Mutating a minibinder against a YCII-related domain-containing protein

The target is a YCII-related domain-containing protein from a Chloroflexota bacterium.

Target sequence: MQKYLVLYYATESTMQAMMNSTPEDMQAVMGAWKAWADRCGDALVEMSPLSPGGRMTASGSSMNEMGVVTYSVLQAEDLESAQALLADHPHLGSAGCGIEVYGTMSLPWQ

Starting binder sequence: SVEEELRSIEREFRRLMRNAGSPDAERKFSDLYDRAKRVLDTLGPSGAARPILLSFLAFIKFQIVYLIFNS

All structures and binding outcomes here are predictions, with no experimental measurements behind them.

1. The binder takes S to R at position 55, F to Y at 69 and N to I at 70. S55 touches target V69, F69 covers target P23, E24 and Q27, and N70 grazes that glutamine. Predicted consequence: weaker binding than the starting design, which remains the running best. R55 hydrogen-bonds to the backbone of target L50 and V68, but the binder shifts and Y69 only skims target Q27. Accommodating the long arginine may cost packing elsewhere.

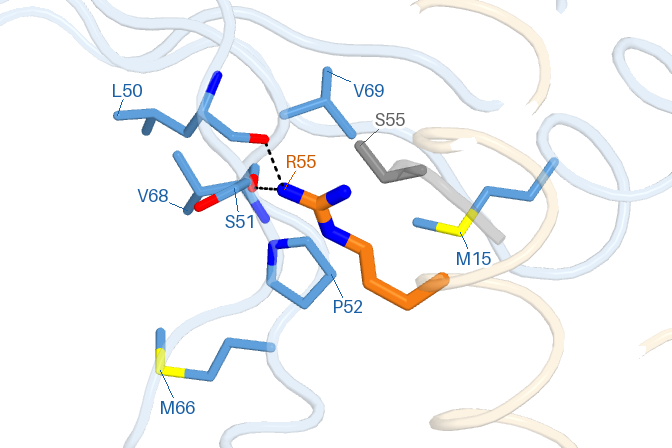
S to R at position 55 near target L50, V68 and V69, with the old side chain gray, the new one orange and target residues blue. These views use one predicted model apiece and draw its polar contacts as dashes; the text follows the consensus of the predictions, so the two can differ.

2. The mutations are L to I at position 6, N to D at 19 and P to R at 51. L6 touches target M63, N19 has no lasting contact, and P51 grazes target E12 and E65. Computed binding call: about unchanged, so the running best stays. I6 loosens from target M63 and R51 makes only glancing contacts, suggesting that these positions are peripheral.

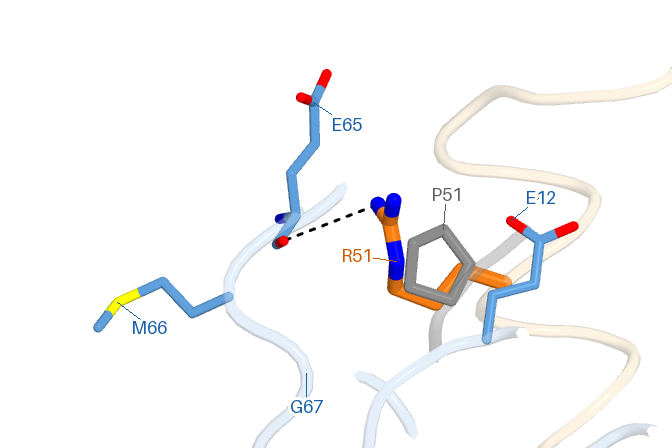
P to R at position 51 near target E12, E65 and G67.

3. The binder is modified through R to K at position 50, I to L at 52 and F to W at 59. R50 forms a salt bridge with target E12, I52 touches target S51 and P52, and F59 rests on target P49. Predicted affinity falls. L52 and W59 still contact the target, but K50 does not, perhaps because lysine lacks arginine's reach.

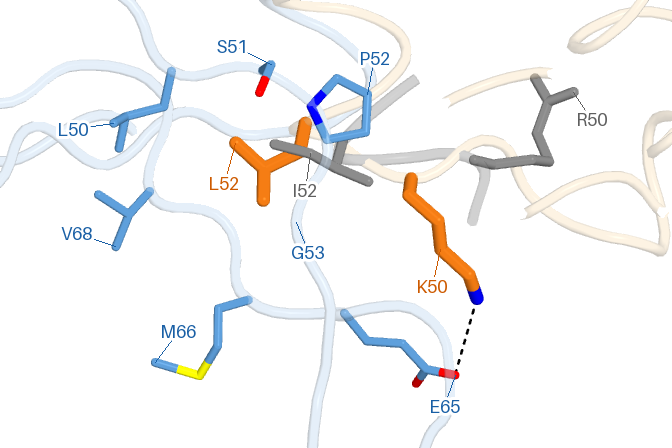
I to L at position 52 and R to K at 50, with target S51, P52 and V68.

4. This mutant carries L to E at position 6, A to Y at 49 and V to G at 65. L6 and A49 touch target M63, while V65 nestles among target P23, M26, Q27 and M30. The set is predicted to be strongly detrimental. No reliable bound structure emerges. Glycine removes a well-packed side chain and may destabilize helix 3, although the other mutations could contribute.

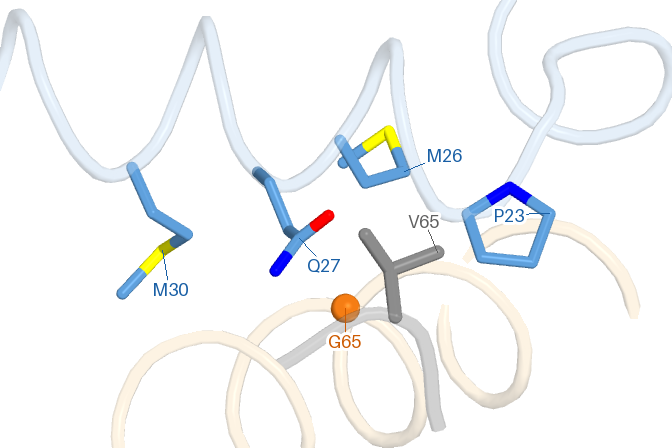
V to G at position 65, with target P23, M26, Q27 and M30.

5. Next come R to I at position 7, L to E at 54 and F to S at 62. R7 hydrogen-bonds to the backbone of target P52 and G53, L54 touches target E12 and M19, and F62 lies against target M18, M26, V29 and M30. Computed verdict: strongly detrimental. The binder cannot be placed with confidence. E54 may repel target E12, and serine probably leaves the methionine patch uncovered.

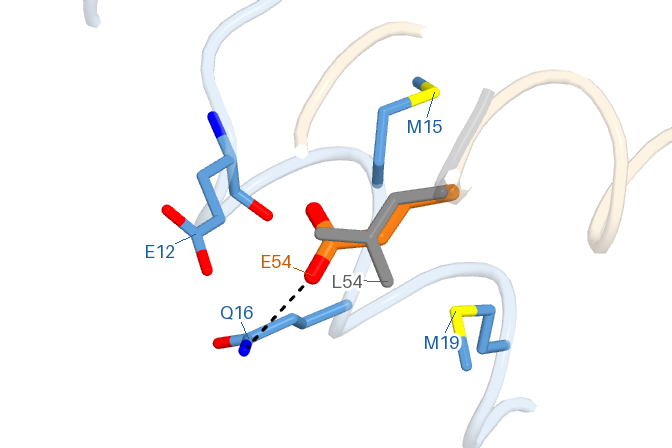
L to E at position 54, with target E12, Q16 and M19.

6. The binder takes F to M at position 56, F to T at 62 and V to A at 65. F56 rests on target P52, while F62 and V65 share target M26 and M30. Predicted consequence: greatly weakened binding. The complex has no trustworthy arrangement, plausibly because shrinking side chains on adjacent helical turns removes too much nonpolar surface.

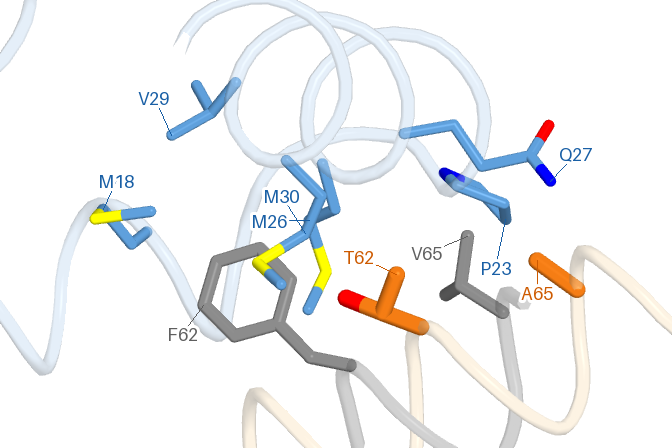
F to T at position 62 and V to A at 65, with target M18, M26 and M30.

7. The mutations are L to M at position 54, F to Y at 56 and K to I at 61. L54 touches target E12 and M19, F56 touches target P52, and K61 lies along target M19 and M26, hydrogen-bonding to the former's backbone. Computed binding call: much weaker than the running best. Each new side chain reaches additional target residues, yet the binder shifts and the backbone bonds from K61 and R7 disappear. Extra packing apparently cannot make up for this.

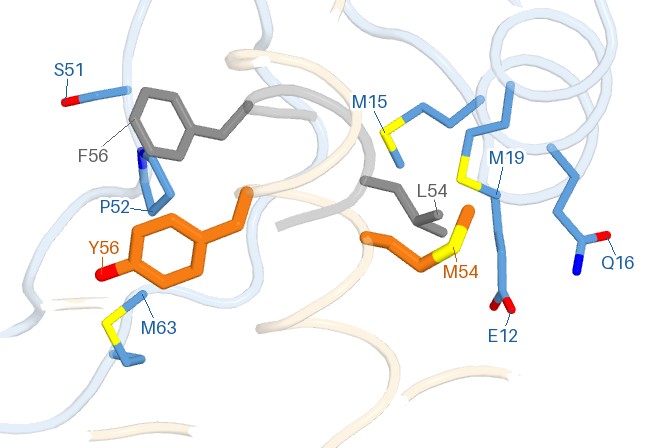
L to M at position 54 and F to Y at 56, with target M15, M19, P52 and M63.

8. The binder is modified through R to Q at position 7, F to L at 56 and V to I at 65. R7 and F56 both engage target P52, and V65 sits among target P23, M26, Q27 and M30. Predicted affinity falls sharply. L56 keeps its contact, but Q7 disengages, I65 loses target Q27, and binder F69 loses target E24. Even one extra carbon may crowd the site around position 65.

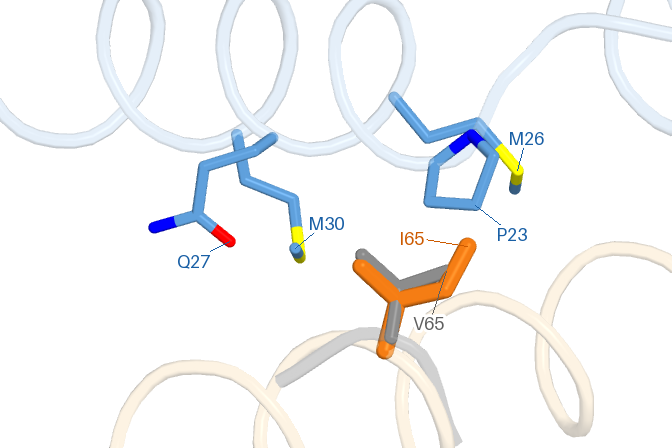
V to I at position 65 near target P23, M26, Q27 and M30.

9. This mutant carries A to L at position 49, P to E at 51 and F to N at 59. A49 touches target M63, P51 grazes target E12 and E65, and F59 meets target P49. The set is expected to be detrimental to binding. Contacts change little and offer no clear explanation, though E51 brings negative charge near target E12 and N59 offers less nonpolar surface.

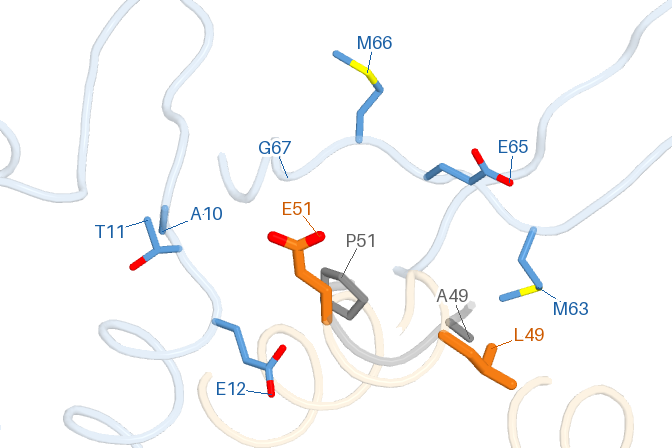
P to E at position 51 and A to L at 49, with target E12, M63 and E65.

10. Next come S to N at position 55, F to L at 56 and A to V at 58. S55 touches target V69, F56 touches target P52, and A58 scarcely reaches target M15, M19 and M26. Computed verdict: beneficial, and all three are carried forward in a new running best. N55 hydrogen-bonds to the backbone of target L50, L56 retains target P52, and V58 fits against target M15, M18 and M19. Binder R14 gains a hydrogen bond to target S51, and K61 gains one to the backbone of target S21. Filling a nonpolar gap while adding polar anchors probably helps, but no mutation can be credited alone.

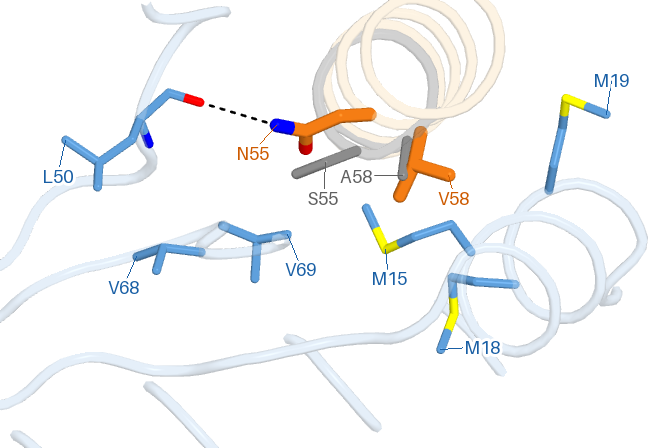
S to N at position 55 and A to V at 58, with target M15, M18, M19 and L50.

11. The new running best takes K to V at position 37, N to Y at 55 and K to N at 61. K37 grazes target M19, while N55 and K61 hydrogen-bond to the target backbone. Predicted consequence: greatly weakened binding. No dependable binding mode is found. Tyrosine may be too bulky at 55, and asparagine too short to replace lysine at 61.

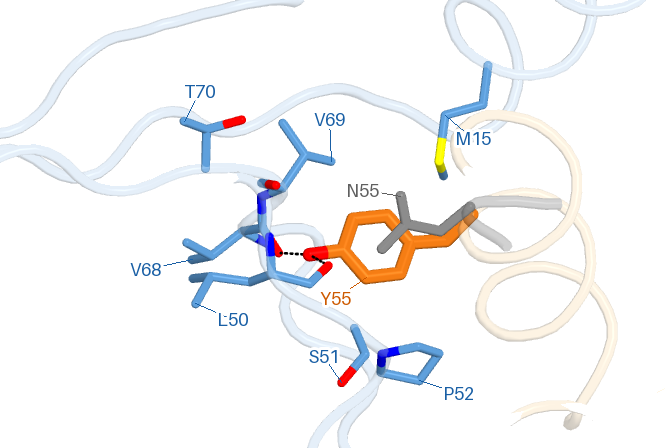
N to Y at position 55, with target M15, L50 and V69.

12. The mutations are A to Q at position 49, V to I at 58 and F to A at 62. A49 now only brushes target M63, V58 meets target M15, M18 and M19, and F62 covers target M18, M26, V29 and M30. Computed binding call: weaker than the running best. Q49 rests on target M63 and I58 keeps valine's partners, but A62 hardly reaches the target. The resulting gap is the likeliest cause.

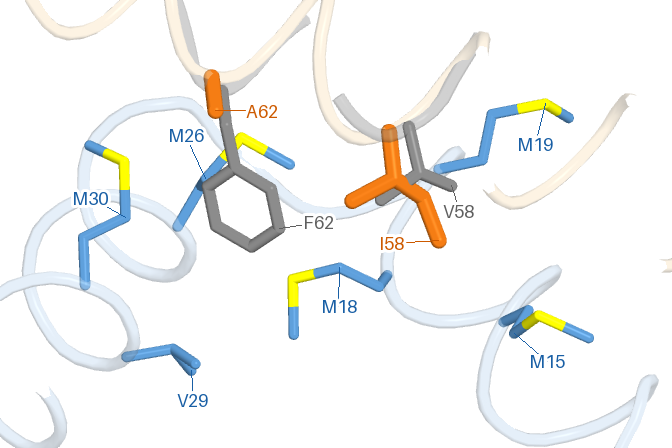
V to I at position 58 and F to A at 62, with target M15, M18, M26 and M30.

13. The binder is modified through L to E at position 6, K to R at 37 and F to R at 62. L6 touches target M63, K37 grazes target M19, and F62 occupies the patch around target M26. Predicted affinity falls. E6 moves to target P52, R37 settles on target M19, and R62 retains only target M26 and M30. Charged groups probably suit this nonpolar surface poorly.

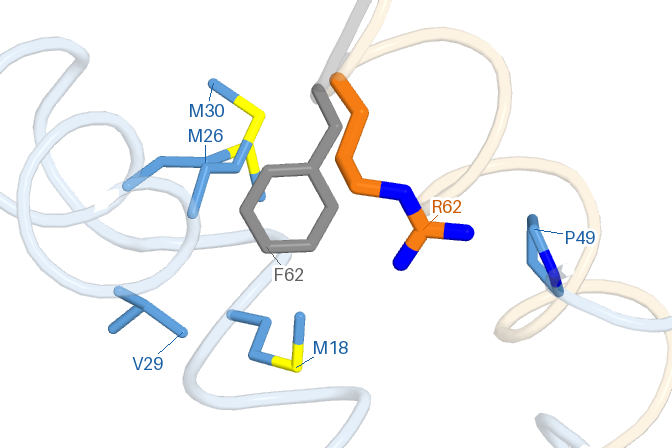
F to R at position 62 near target M18, M26, V29 and M30.

14. This mutant carries L to V at position 57, V to A at 58 and V to A at 65. L57 and V58 share target M19, and V65 sits by target P23 and M26. The set is predicted to be strongly detrimental. The binder's placement becomes uncertain, presumably because all three mutations pare down the hydrophobic face of helix 3.

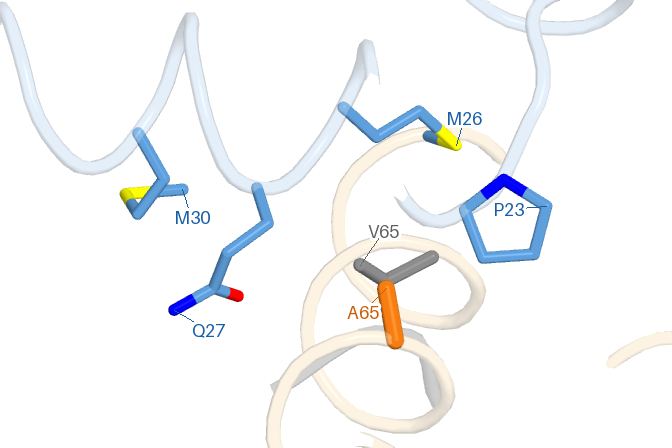
V to A at position 65, with target P23, M26, Q27 and M30.

15. Next come R to N at position 14, R to K at 50 and V to L at 58. R14 hydrogen-bonds to target S51, R50 pairs with target E12, and V58 touches target M15, M18 and M19. Computed verdict: detrimental. L58 keeps those methionines, but N14 disengages, K50 touches target E12 without a salt bridge, and binder K61 releases target S21. The lost polar interactions may explain the decline.

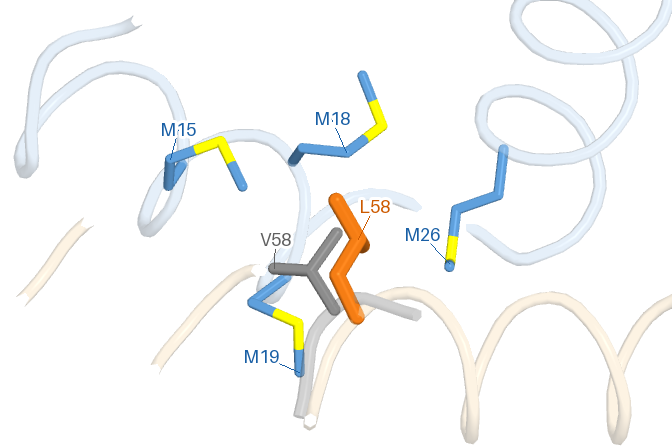
V to L at position 58 near target M15, M18 and M19.

16. The binder takes R to M at position 7, L to F at 57 and F to L at 69. R7 bonds to the backbone of target P52 and G53, L57 touches target M19, and F69 covers target P23, E24 and Q27. Predicted consequence: weakened binding. F57 keeps its partner, but M7 disengages, L69 retains only target Q27, and binder R50 loses its salt bridge. Leucine may be too small to replace the ring, though the losses cannot be separated.

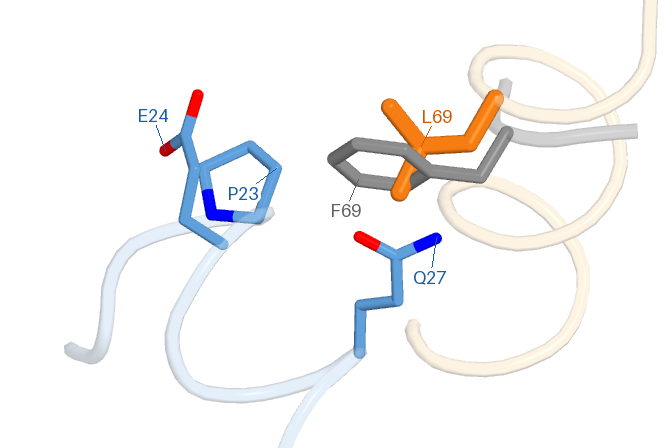
F to L at position 69 near target P23, E24 and Q27.

17. The mutations are R to Y at position 14, K to P at 37 and F to Y at 59. R14 bonds to target S51, K37 grazes target M19, and F59 touches target P49. Computed binding call: weaker than the running best. Y14 leans on target S51 without a hydrogen bond, while Y59 adds bonds to target T70 and the backbone of target V69. P37 has no lasting contact and may disrupt helix 2, outweighing those gains.

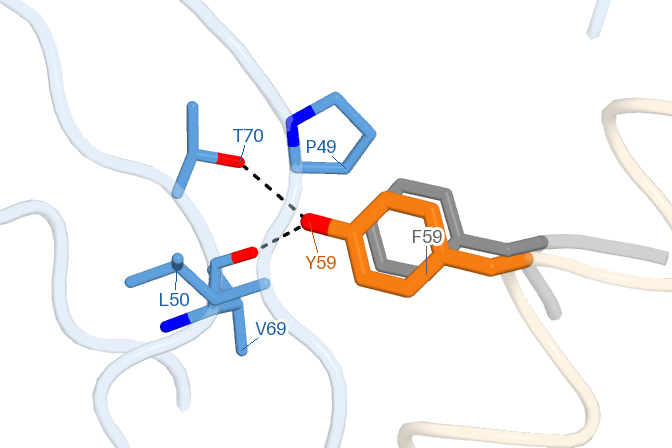
F to Y at position 59 near target P49, V69 and T70.

18. The binder is modified through P to R at position 51, F to L at 59 and F to I at 62. P51 brushes target E12, F59 touches target P49, and F62 covers target M18, M26, V29 and M30. Predicted affinity rises, and this mutant becomes the running best. R51 lies against target E65, L59 against target P49 and S51, and I62 against target M26 and M30. Binder Y33 and K61 gain backbone hydrogen bonds to target M19 and M18, respectively, while binder R7 loses its bonds. Smaller aliphatic side chains may let the helices seat more closely, and arginine may complement the nearby acid.

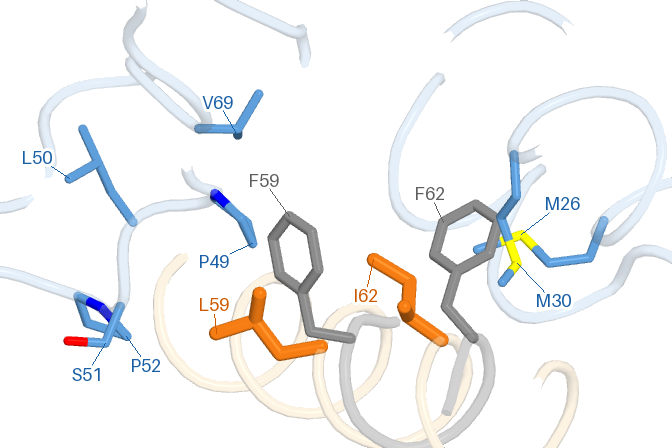
F to I at position 62 and F to L at 59, with target M26, M30, P49 and S51.

The overall best is mutant 18, predicted to bind far better than the start. It combines N55, L56 and V58 from mutant 10 with R51, L59 and I62.

Final binder sequence: SVEEELRSIEREFRRLMRNAGSPDAERKFSDLYDRAKRVLDTLGPSGAARRILLNLLVLIKIQIVYLIFNS

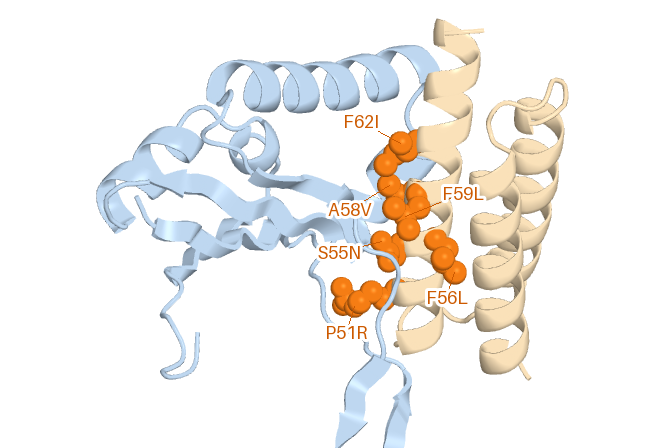
The final complex, with the target pale blue, the binder pale orange and side chains that differ from the start as orange spheres.

The predictions favor a binder whose helix 3 lays a closely fitted hydrophobic face across the target's methionines. Because mutations always come in groups, individual preferences remain inferences. Binder V58 suits target M15 and M18, and position 62 wants a substantial nonpolar side chain, not necessarily aromatic, against target M26 and M30. Binder V65 and F69 cover the region around target P23 and Q27, and every mutant replacing V65 fares far worse. Leucines at 56 and 59 suffice against target P52 and P49.

Around this face, the predictions favor R50 for a salt bridge to target E12, K61 for hydrogen bonds to the target backbone around M19, and a modest polar residue such as asparagine at 55. Arginine at 51 is compatible with target E65, while the backbone bonds of binder R7 appear dispensable. The predictions disfavor small or charged residues at 62, bulky ones at 55, lysine at 50, acids near target E12 and proline within helix 2.